# Reading an antibody interface with a Ponticaulis SseB domain protein

A lone arginine, set on a helix near the end of the chain, marked the site on this target, an SseB protein N-terminal domain-containing protein from Ponticaulis. The binder was an antibody Fv. All structures and binding outcomes here were computational predictions, and none came from an assay.

Target sequence: MEQLVSVFIPQNQLETDLQAAQADPENFGAFLKKFLLAEVYVPSVTDVEKDPESFRPVLYDKKGEPLMIVFTSKDRAKAVAHIGQFGMPLRVATLVKRMPPGTGLFVNPGESVSFNMSAEGLRRLGQGFY

Starting design: VH: EVQLEQSGAELMKPGASVKISCKATGYFFGEPEFEWIKQRPGHSLEWIGEIDAETGKIYYNEKVKGKVTFTADASSNTAYMQLSSLTSEDSAVYYCARWVFDNPYWGQGTTLTVSS VL: DIELTQSPATLSVTPGDSVSLSCRASQSVGIELHWYQQKSHESPRLLIKYASTLVSGIPSRFSGSGSGTDFTLSINSVETEDFGVYFCQQDKKYPSTFGGGTKLDIK

Computed backbone of the complex, before any changes:
């Protein structure tokens, strides 16, 4: 039996907005302004409840550039639970200010509704919308 | 509306050099790289490399090192690819492309014919 | 360099048939696999991004699946406008590479 379509089912407003923005690429810039103000779940290799200063994100390598993995809902982070079994919610604007230089972002790896952004693109996002 | 407009077709002799342009209009926020792709008649697409028009950072496919030179003019949002020491193997359609928020935009292509 | 192998090289079908096109990578590309359609004398047109995300404006009869090394583009009930060449592209590692293409011909 063939499966007709793999469907992303939004679980919150951020996911609804992202799905809608991907359907209309001319409005993706407007989405990014909303995204900057939104909260994402950020997996961590270390136990951030015991020591928040020890936060160590799960990274994805793309063309030699590290991308920090984040999710639009906690449940989706099961994709990396084997190496990032802890985590915390963070506002994207806070994340942009705290990220190491040269690190980009990968939102929802493994989902059909996903995107990534280079370190330079992410830096511009943080600077261009304040 | 993001659009990429390339310079017109070229008919060149072996040994010459040619410069192809790609002008981006309607662009706002996104990845700054211009990518270049070659397609010979009846063949697949071959990625040539990319240039970041804002920083000048370049990556060449090793297969074309020494054949191509990328430049860019950030003020006019235009990228250039120069091909040197032309041979018949350089006869192809050359595309430029950019990714704007996970969507690729392609130029219309520039046909280069190298004929003696 | 990551080699992408597409199969079959040519597929001859009648409108209304359903088809699957294969792209296999020589090493894992995660989900960094994109599918394009190219018609004669035209620029490539993106159909599917990140293995399975249907691009806005592309008919829903197109779908993509796979991750890592094995990827499939499916067309449910081929229409006459679908004939052309289909390419996969990986963009996970430099240099970006394309598959050799699958030509979809009318029978």
């Amino acid at each position: 039996m063939e499966q007709l379509v793999s469907v992303f089912i939004p679980q919150n407003q951020l996911e609804t907005d992202l799905q809608a923005a991907q359907a209309d690429p001319e409005n993706f810039g407007a989405f990014l302004k909303k995204f900057l103000l939104a909260e994402v779940y950020v997996p961590s290799v270390t136990d951030v409840e015991k020591d928040p200063e020890s936060f160590r994100p799960v990274l994805y390598d793309k063309k030699g550039e590290p991308l920090m993995i984040v999710f639009t809902s906690k449940d989706r982070a099961k994709a990396v639970a084997h190496i990032g079994q802890f985590g915390m919610p963070l506002r994207v604007a806070t994340l942009v200010k705290r990220m190491p230089p040269g690190t980009g972002l990968f939102v929802n790896p493994g989902e059909s509704v996903s995107f990534n952004m280079s370190a330079e693109g992410l830096r511009r996002l943080g600077q261009g919308f304040y | 509306e993001v659009q990429l407009e390339q310079s017109g077709a070229e008919l060149m002799k072996p040994g010459a050099s040619v410069k192809i342009s790609c002008k981006a209009t309607g662009y706002f926020f996104g990845e700054p790289e211009f990518e270049w792709i070659k397609q010979r008649p009846g063949h697949s697409l071959e990625w040539i490399g990319e240039i970041d028009a804002e920083t000048g950072k370049i990556y060449y496919n090793e297969k074309v090192k020494g054949k191509v030179t990328f430049t860019a003019d950030a003020s006019s949002n235009t990228a250039y690819m120069q091909l040197s020491s032309l041979t018949s193997e350089d006869s192809a359609v050359y595309y430029c492309a950019r990714w704007v928020f996970d969507n690729p935009y392609w130029g219309q292509g520039t046909t280069l014919t190298v004929s003696s | 360099d990551i080699e992408l192998t597409q199969s079959p090289a040519t597929l001859s079908v009648t409108p209304g048939d359903s088809v699957s096109l294969s792209c296999r990578a020589s090493q894992s590309v995660g989900i960094e696999l994109h599918w394009y359609q190219q018609k004669s004398h035209e620029s490539p047109r993106l159909l599917i991004k990140y293995a399975s995300t249907l691009v806005s404006g592309i008919p829903s009869r197109f779908s993509g699946s796979g991750s890592g090394t094995d990827f499939t583009l499916s067309i449910n009930s081929v229409e006459t406008e679908d004939f052309g060449v289909y390419f996969c592209q990986q963009d996970k590692k430099y240099p970006s590479t394309f598959g050799g293409g699958t030509k979809l011909d009318i029978k």

Numbering is sequential along each chain, without an antibody scheme. Binder residues carry VH or VL, and unprefixed residues belong to the target. Each variant was compared with its parent, the best design up to that point.

## 1. VH G30K/E54D

With VH G30K/E54D, predicted affinity went up. In CDR-H1, VH Gly30 had only grazed Arg124, whereas the lysine lay against Tyr130 and hydrogen-bonded to it through its own backbone. In CDR-H2, the shorter VH Asp54 kept the salt bridge to Arg124 and added packing against it. Either change could have been responsible, and both were carried forward.

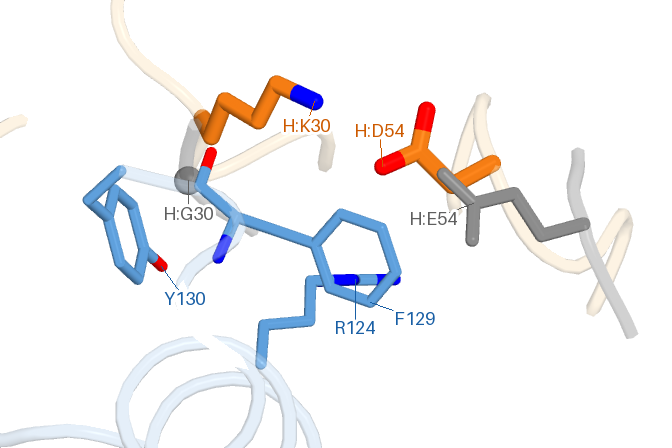
VH G30K/E54D near Arg124, Phe129 and Tyr130, with old side chains gray, new ones orange and target residues blue. Each close-up shows one of several predicted models, with close polar atoms joined by dashes; the description keeps to bonds found in a majority of the models.

## 2. VH E50K/VL Y94M

What VH E50K/VL Y94M did to predicted binding was weaken it greatly. In the parent, VH Glu50 of CDR-H2 formed a salt bridge with Lys63, while VL Tyr94 of CDR-L3 rested against that same lysine. The variant could not be placed reliably on the target. Disturbing both partners of Lys63 was a plausible cause.

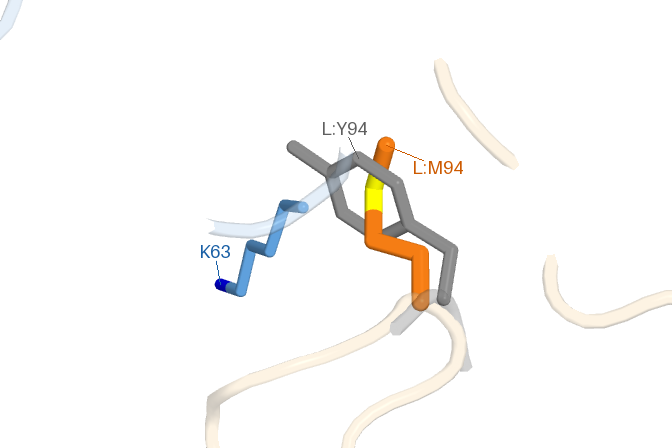
VL Y94M beside target Lys63.

## 3. VH V100I

For the VH V100I variant, the interface was predicted to bind about the same. VH Val100 in CDR-H3 had touched Phe28, but the larger isoleucine found no stable contact. That packing apparently contributed little, and the parent stayed.

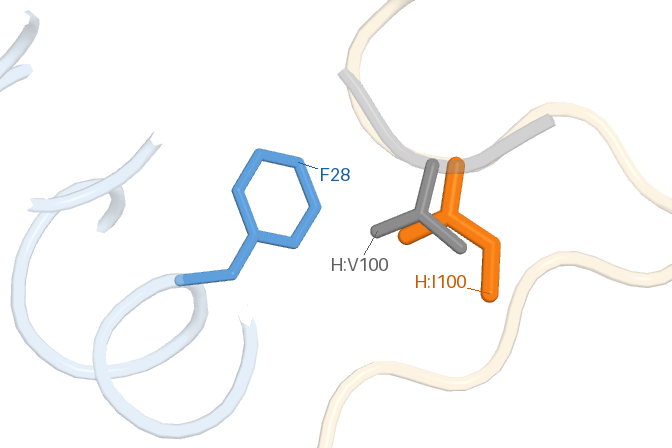
VH V100I beside target Phe28.

## 4. VH E50Q

The prediction for VH E50Q was impaired binding. Glutamine has roughly the shape of glutamate without the charge, and the salt bridge to Lys63 dwindled to a glancing contact. This suggested that the charge itself mattered, and VH Glu50 was retained.

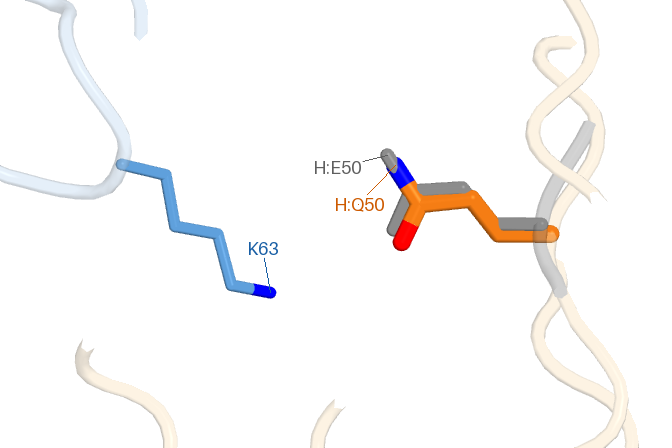
VH E50Q beside target Lys63.

## 5. VL T53I

VL T53I moved predicted affinity up. VL Thr53 in CDR-H2 had rested on Ser112, and isoleucine kept that contact while also reaching Gly110. Both side chains branch at the beta carbon, but the larger, nonpolar one probably covered this target loop better. The variant became the parent.

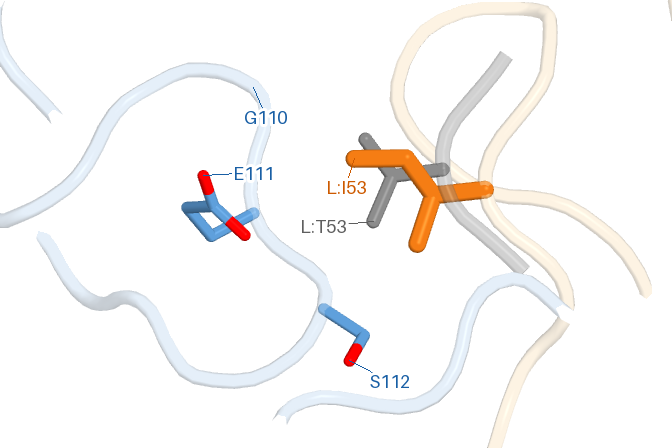
VL T53I with target Gly110, Glu111 and Ser112.

## 6. VH F101T

The computed effect of VH F101T was to weaken binding. VH Phe101 in CDR-H3 had nestled among Leu18, Ala21, Gln22, Phe28, Phe31 and Phe115, while threonine reached only Phe28. A small polar side chain presumably left this largely hydrophobic pocket underfilled. The phenylalanine stayed.

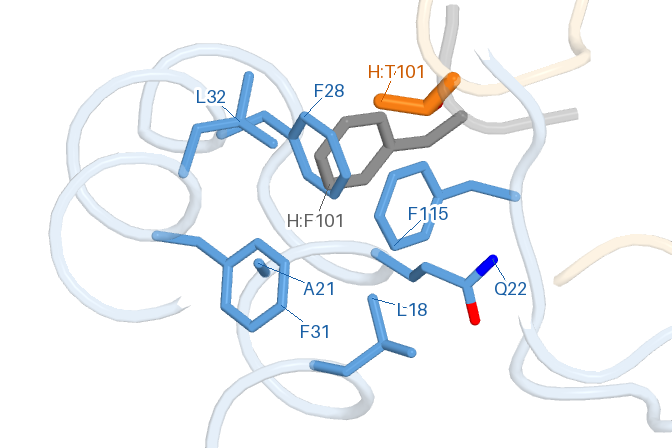
VH F101T among target Leu18, Ala21, Gln22, Phe28, Phe31, Leu32 and Phe115.

## 7. VH D102L/VL Y94E

The VH D102L/VL Y94E variant was expected to bind far worse, and no dependable bound arrangement emerged. In the parent, VH Asp102 of CDR-H3 contacted Phe115 and hydrogen-bonded to Asn116. A leucine side chain cannot make that bond, and glutamate removed the VL ring that had lain against Lys63. Either loss might have mattered, and both changes were dropped.

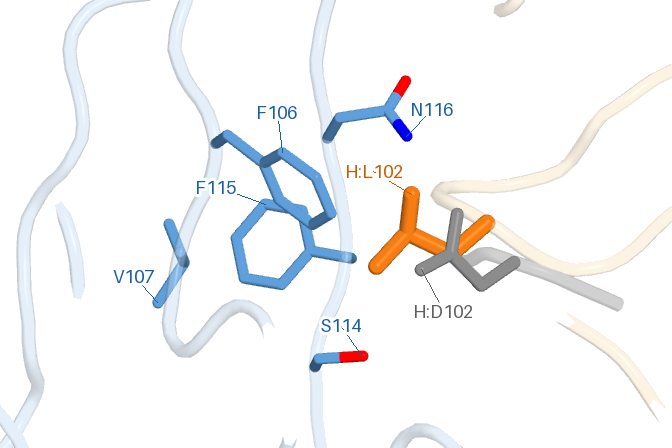
VH D102L, laid onto the parent's pose, near Phe106, Val107, Ser114, Phe115 and Asn116.

## 8. VL E32K

Modelling of VL E32K gave severely impaired binding, with no trustworthy placement on the target. VL Glu32 in CDR-L1 had hydrogen-bonded to Tyr60 and formed a salt bridge with Lys62. Reversing its charge likely turned attraction into repulsion, and the parent stood.

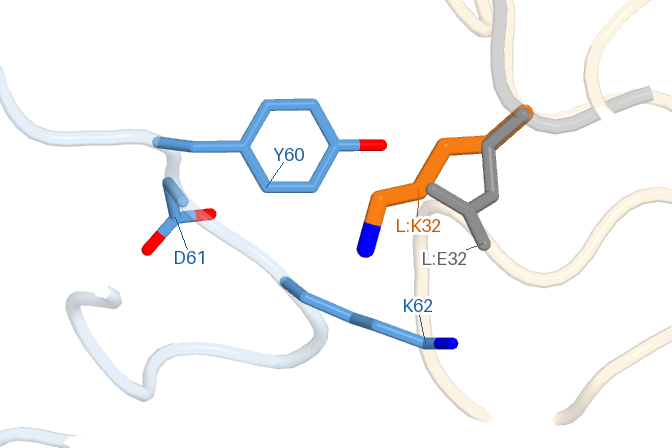
VL E32K, laid onto the parent's pose, near Tyr60, Asp61 and Lys62.

## 9. VH K30V/D102N

Predicted affinity rose with VH K30V/D102N. In this parent, VH Lys30 only brushed Gly121 and Arg124. The compact valine settled against Met117 and Gly121, and its backbone, like that of VH Phe29, now hydrogen-bonded to Arg124. VH Asn102 kept the Phe115 contact and bonded to the backbone of Asn116, a suitable role for an amide that can both donate and accept. Both changes were kept, although their contributions could not be separated.

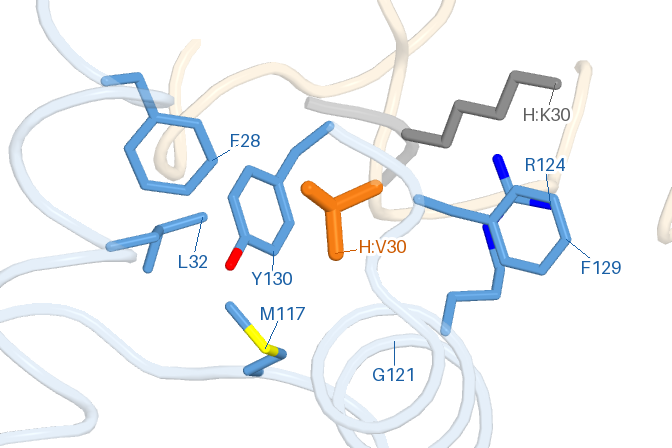
VH K30V with target residues including Phe28, Met117, Gly121 and Arg124.

## 10. VH P32N/VL D91N

Together, VH P32N/VL D91N weakened modelled binding. VL Asp91 in CDR-L3 had formed salt bridges with Lys62 and Lys63, but the neutral asparagine offered just a hydrogen bond to Lys63. In CDR-H1, the packing of VH Pro32 against Glu120 and Arg124 gave way to a faint touch on Arg124. A new salt bridge from VH Asp52 to Arg124 evidently did not compensate, and neither change survived.

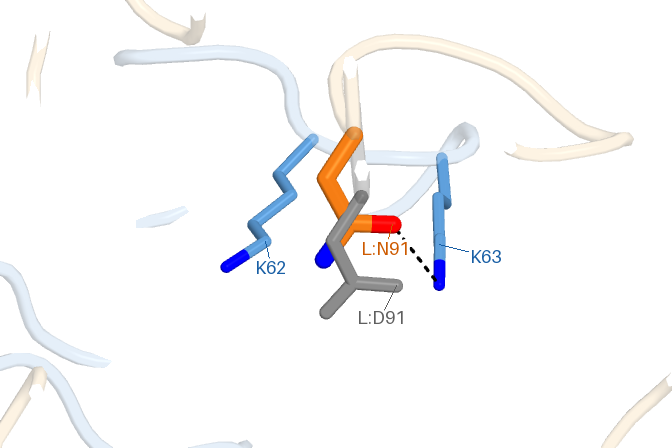
VL D91N beside target Lys62 and Lys63.

## 11. VH Y27R/V30Y

For VH Y27R/V30Y, the interface was predicted to bind worse. VH Tyr27 in CDR-H1 had skimmed Glu26 and Gly29, and arginine made no lasting contact. VH Tyr30 lost the valine's hold on Met117 and Gly121, while neighbouring VH Glu31 lost its hydrogen bonds to Ser118. The bulky ring may have displaced the loop, though it was not tested alone. The parent remained.

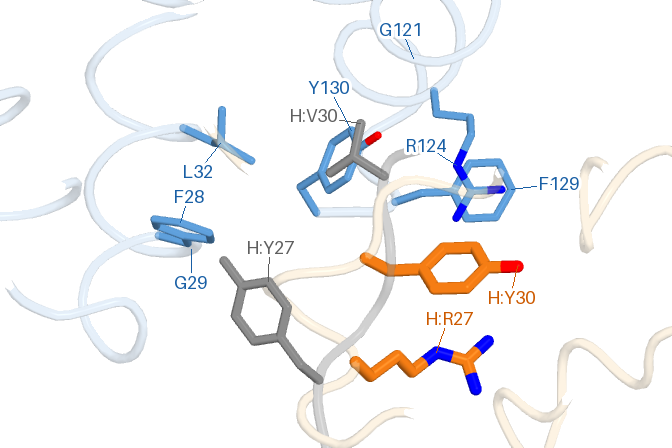
VH Y27R/V30Y with target residues including Phe28, Gly29, Gly121, Arg124 and Tyr130.

## 12. VH F101V/VL Y94E

The calculation for VH F101V/VL Y94E showed greatly impaired binding and yielded no credible complex. The parent's VH Phe101 had contacted Leu18, Phe28, Phe31 and Phe115, and VL Tyr94 had contacted Lys63. Valine is hydrophobic but was perhaps, like threonine, too small for the pocket. The loss of the tyrosine could equally have contributed, and the pair was discarded.

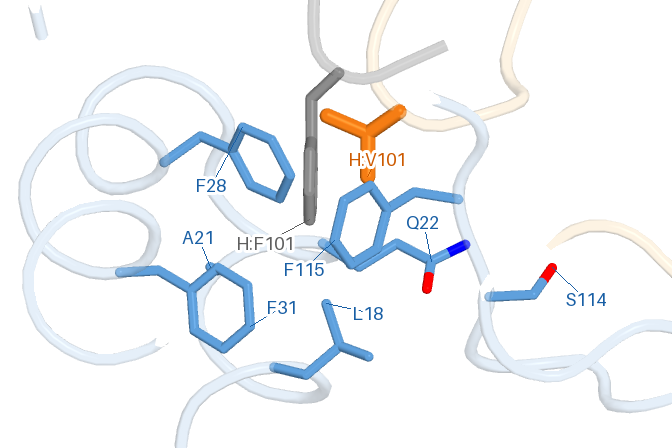
VH F101V among target residues including Leu18, Phe28, Phe31 and Phe115.

## 13. VH Y27K/N102L

With VH Y27K/N102L, predicted affinity fell sharply. VH Lys27 gave up the tyrosine's marginal contacts. VH Leu102 lay against Gln22, Ser114 and Phe115, but lacked the asparagine's hydrogen bond to the Asn116 backbone. Broader packing seemed a poor substitute for that bond, although the paired change left this uncertain. Neither was adopted.

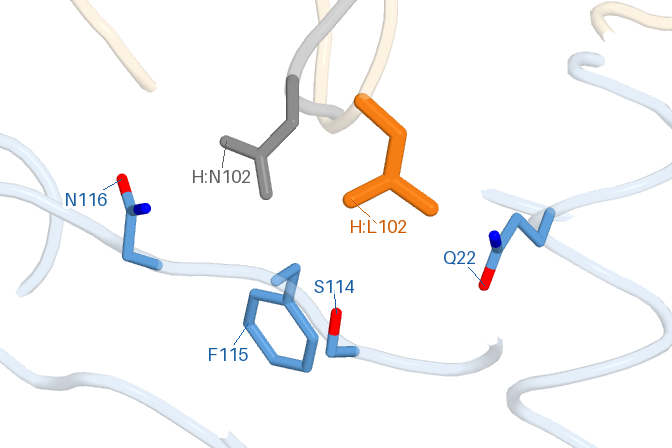
VH N102L with target Gln22, Ser114, Phe115 and Asn116.

## 14. VL S56Q/D91Y

What VL S56Q/D91Y did was weaken computed binding drastically, leaving no well-defined complex. VL Ser56 in CDR-L2 had hydrogen-bonded to the backbone of Ala23, and VL Asp91 had paired with Lys62 and Lys63. A large neutral ring would plausibly suit those lysines poorly, but the serine's replacement may also have counted. The parent was kept.

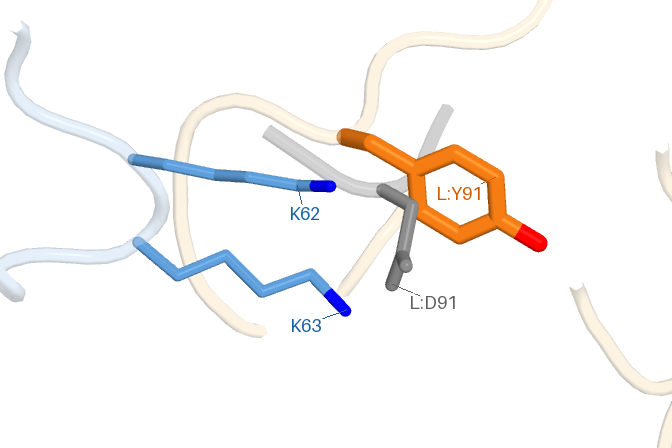
VL D91Y beside target Lys62 and Lys63.

## 15. VH V30R

The VH V30R variant was predicted to bind worse. Arginine abandoned Met117 and Gly121 for Arg124, Phe129 and Tyr130. It hydrogen-bonded to the Phe129 backbone, but also brought a positive charge close to Arg124, and the VH Phe29 backbone lost its bond to that residue. As with lysine and tyrosine, a large side chain seemed unable to sit where valine did. Valine stayed.

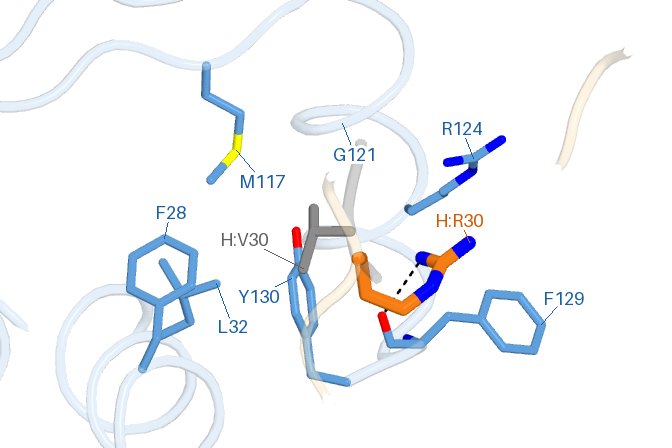
VH V30R with target residues including Met117, Gly121, Arg124, Phe129 and Tyr130.

## 16. VH P32L/E50K

For VH P32L/E50K, the prediction was impaired binding. VH Leu32 kept the proline's contact with Arg124 but not with Glu120. VH Lys50 lost the salt bridge to Lys63 and found no steady partner. This agreed with the cost of VH E50Q, though the leucine's share was unknown, and both changes were set aside.

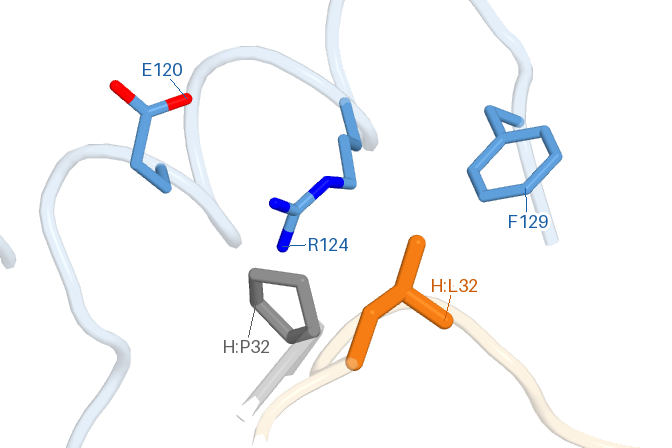
VH P32L near target Glu120, Arg124 and Phe129.

## 17. VL E32D

VL E32D sent predicted affinity up. Aspartate preserved the salt bridge to Lys62 and the hydrogen bond to Tyr60. It gave up the glutamate's packing on those residues, but its backbone now bonded to Tyr60, and adjacent VL Ile31 gained contact with Tyr60 and Pro109. The shorter acid may have let CDR-L1 sit closer. The change was kept.

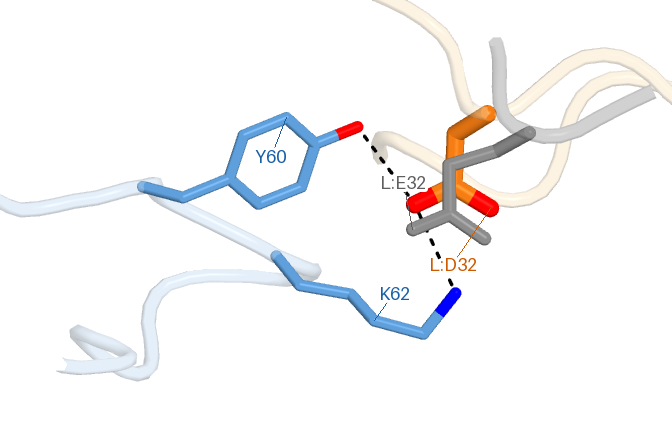
VL E32D beside target Tyr60 and Lys62.

## The resulting design and what the target favored

Variant 17 was the best overall and was predicted to bind far better than the start, with a confidently modelled interface. Relative to the starting design, it carried VH G30V/E54D/D102N and VL E32D/T53I.

Final design: VH: EVQLEQSGAELMKPGASVKISCKATGYFFVEPEFEWIKQRPGHSLEWIGEIDADTGKIYYNEKVKGKVTFTADASSNTAYMQLSSLTSEDSAVYYCARWVFNNPYWGQGTTLTVSS VL: DIELTQSPATLSVTPGDSVSLSCRASQSVGIDLHWYQQKSHESPRLLIKYASILVSGIPSRFSGSGSGTDFTLSINSVETEDFGVYFCQQDKKYPSTFGGGTKLDIK

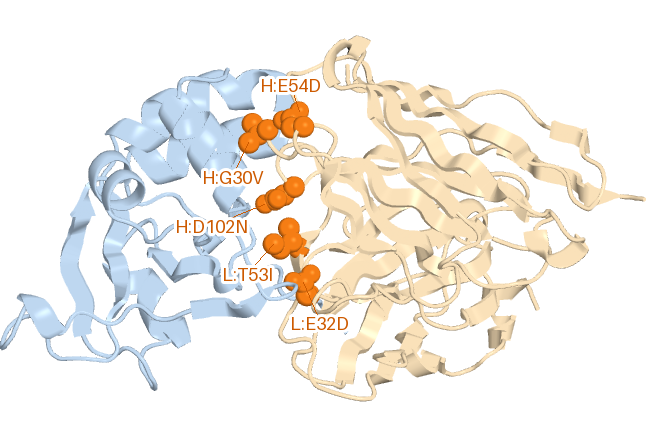
The whole final complex, with the target pale blue, the binder pale orange and side chains that differ from the start as orange spheres.

The predictions favored acids facing Lys62 and Lys63, supplied by VH Glu50, VL Asp32 and, on evidence from paired changes only, VL Asp91. They also favored the large aromatic VH Phe101 in the pocket lined by Phe28, Phe31 and Phe115. Branched nonpolar side chains suited VH position 30, against Met117 and Gly121, and VL position 53, against Ser112. Less certainly, since none was changed alone, the preferred design had a hydrogen-bonding VH Asn102 at Asn116, an acidic VH Asp54 at Arg124, VH Pro32 at Glu120 and an aromatic VL Tyr94 along Lys63.

The changes to avoid, by these predictions, were neutralizing or reversing the acids near the lysine pair, shrinking VH Phe101, and putting a long or bulky residue at VH position 30. Every variant that replaced VL Tyr94 or placed leucine at VH position 102 was also predicted to bind far worse, although each carried a second change.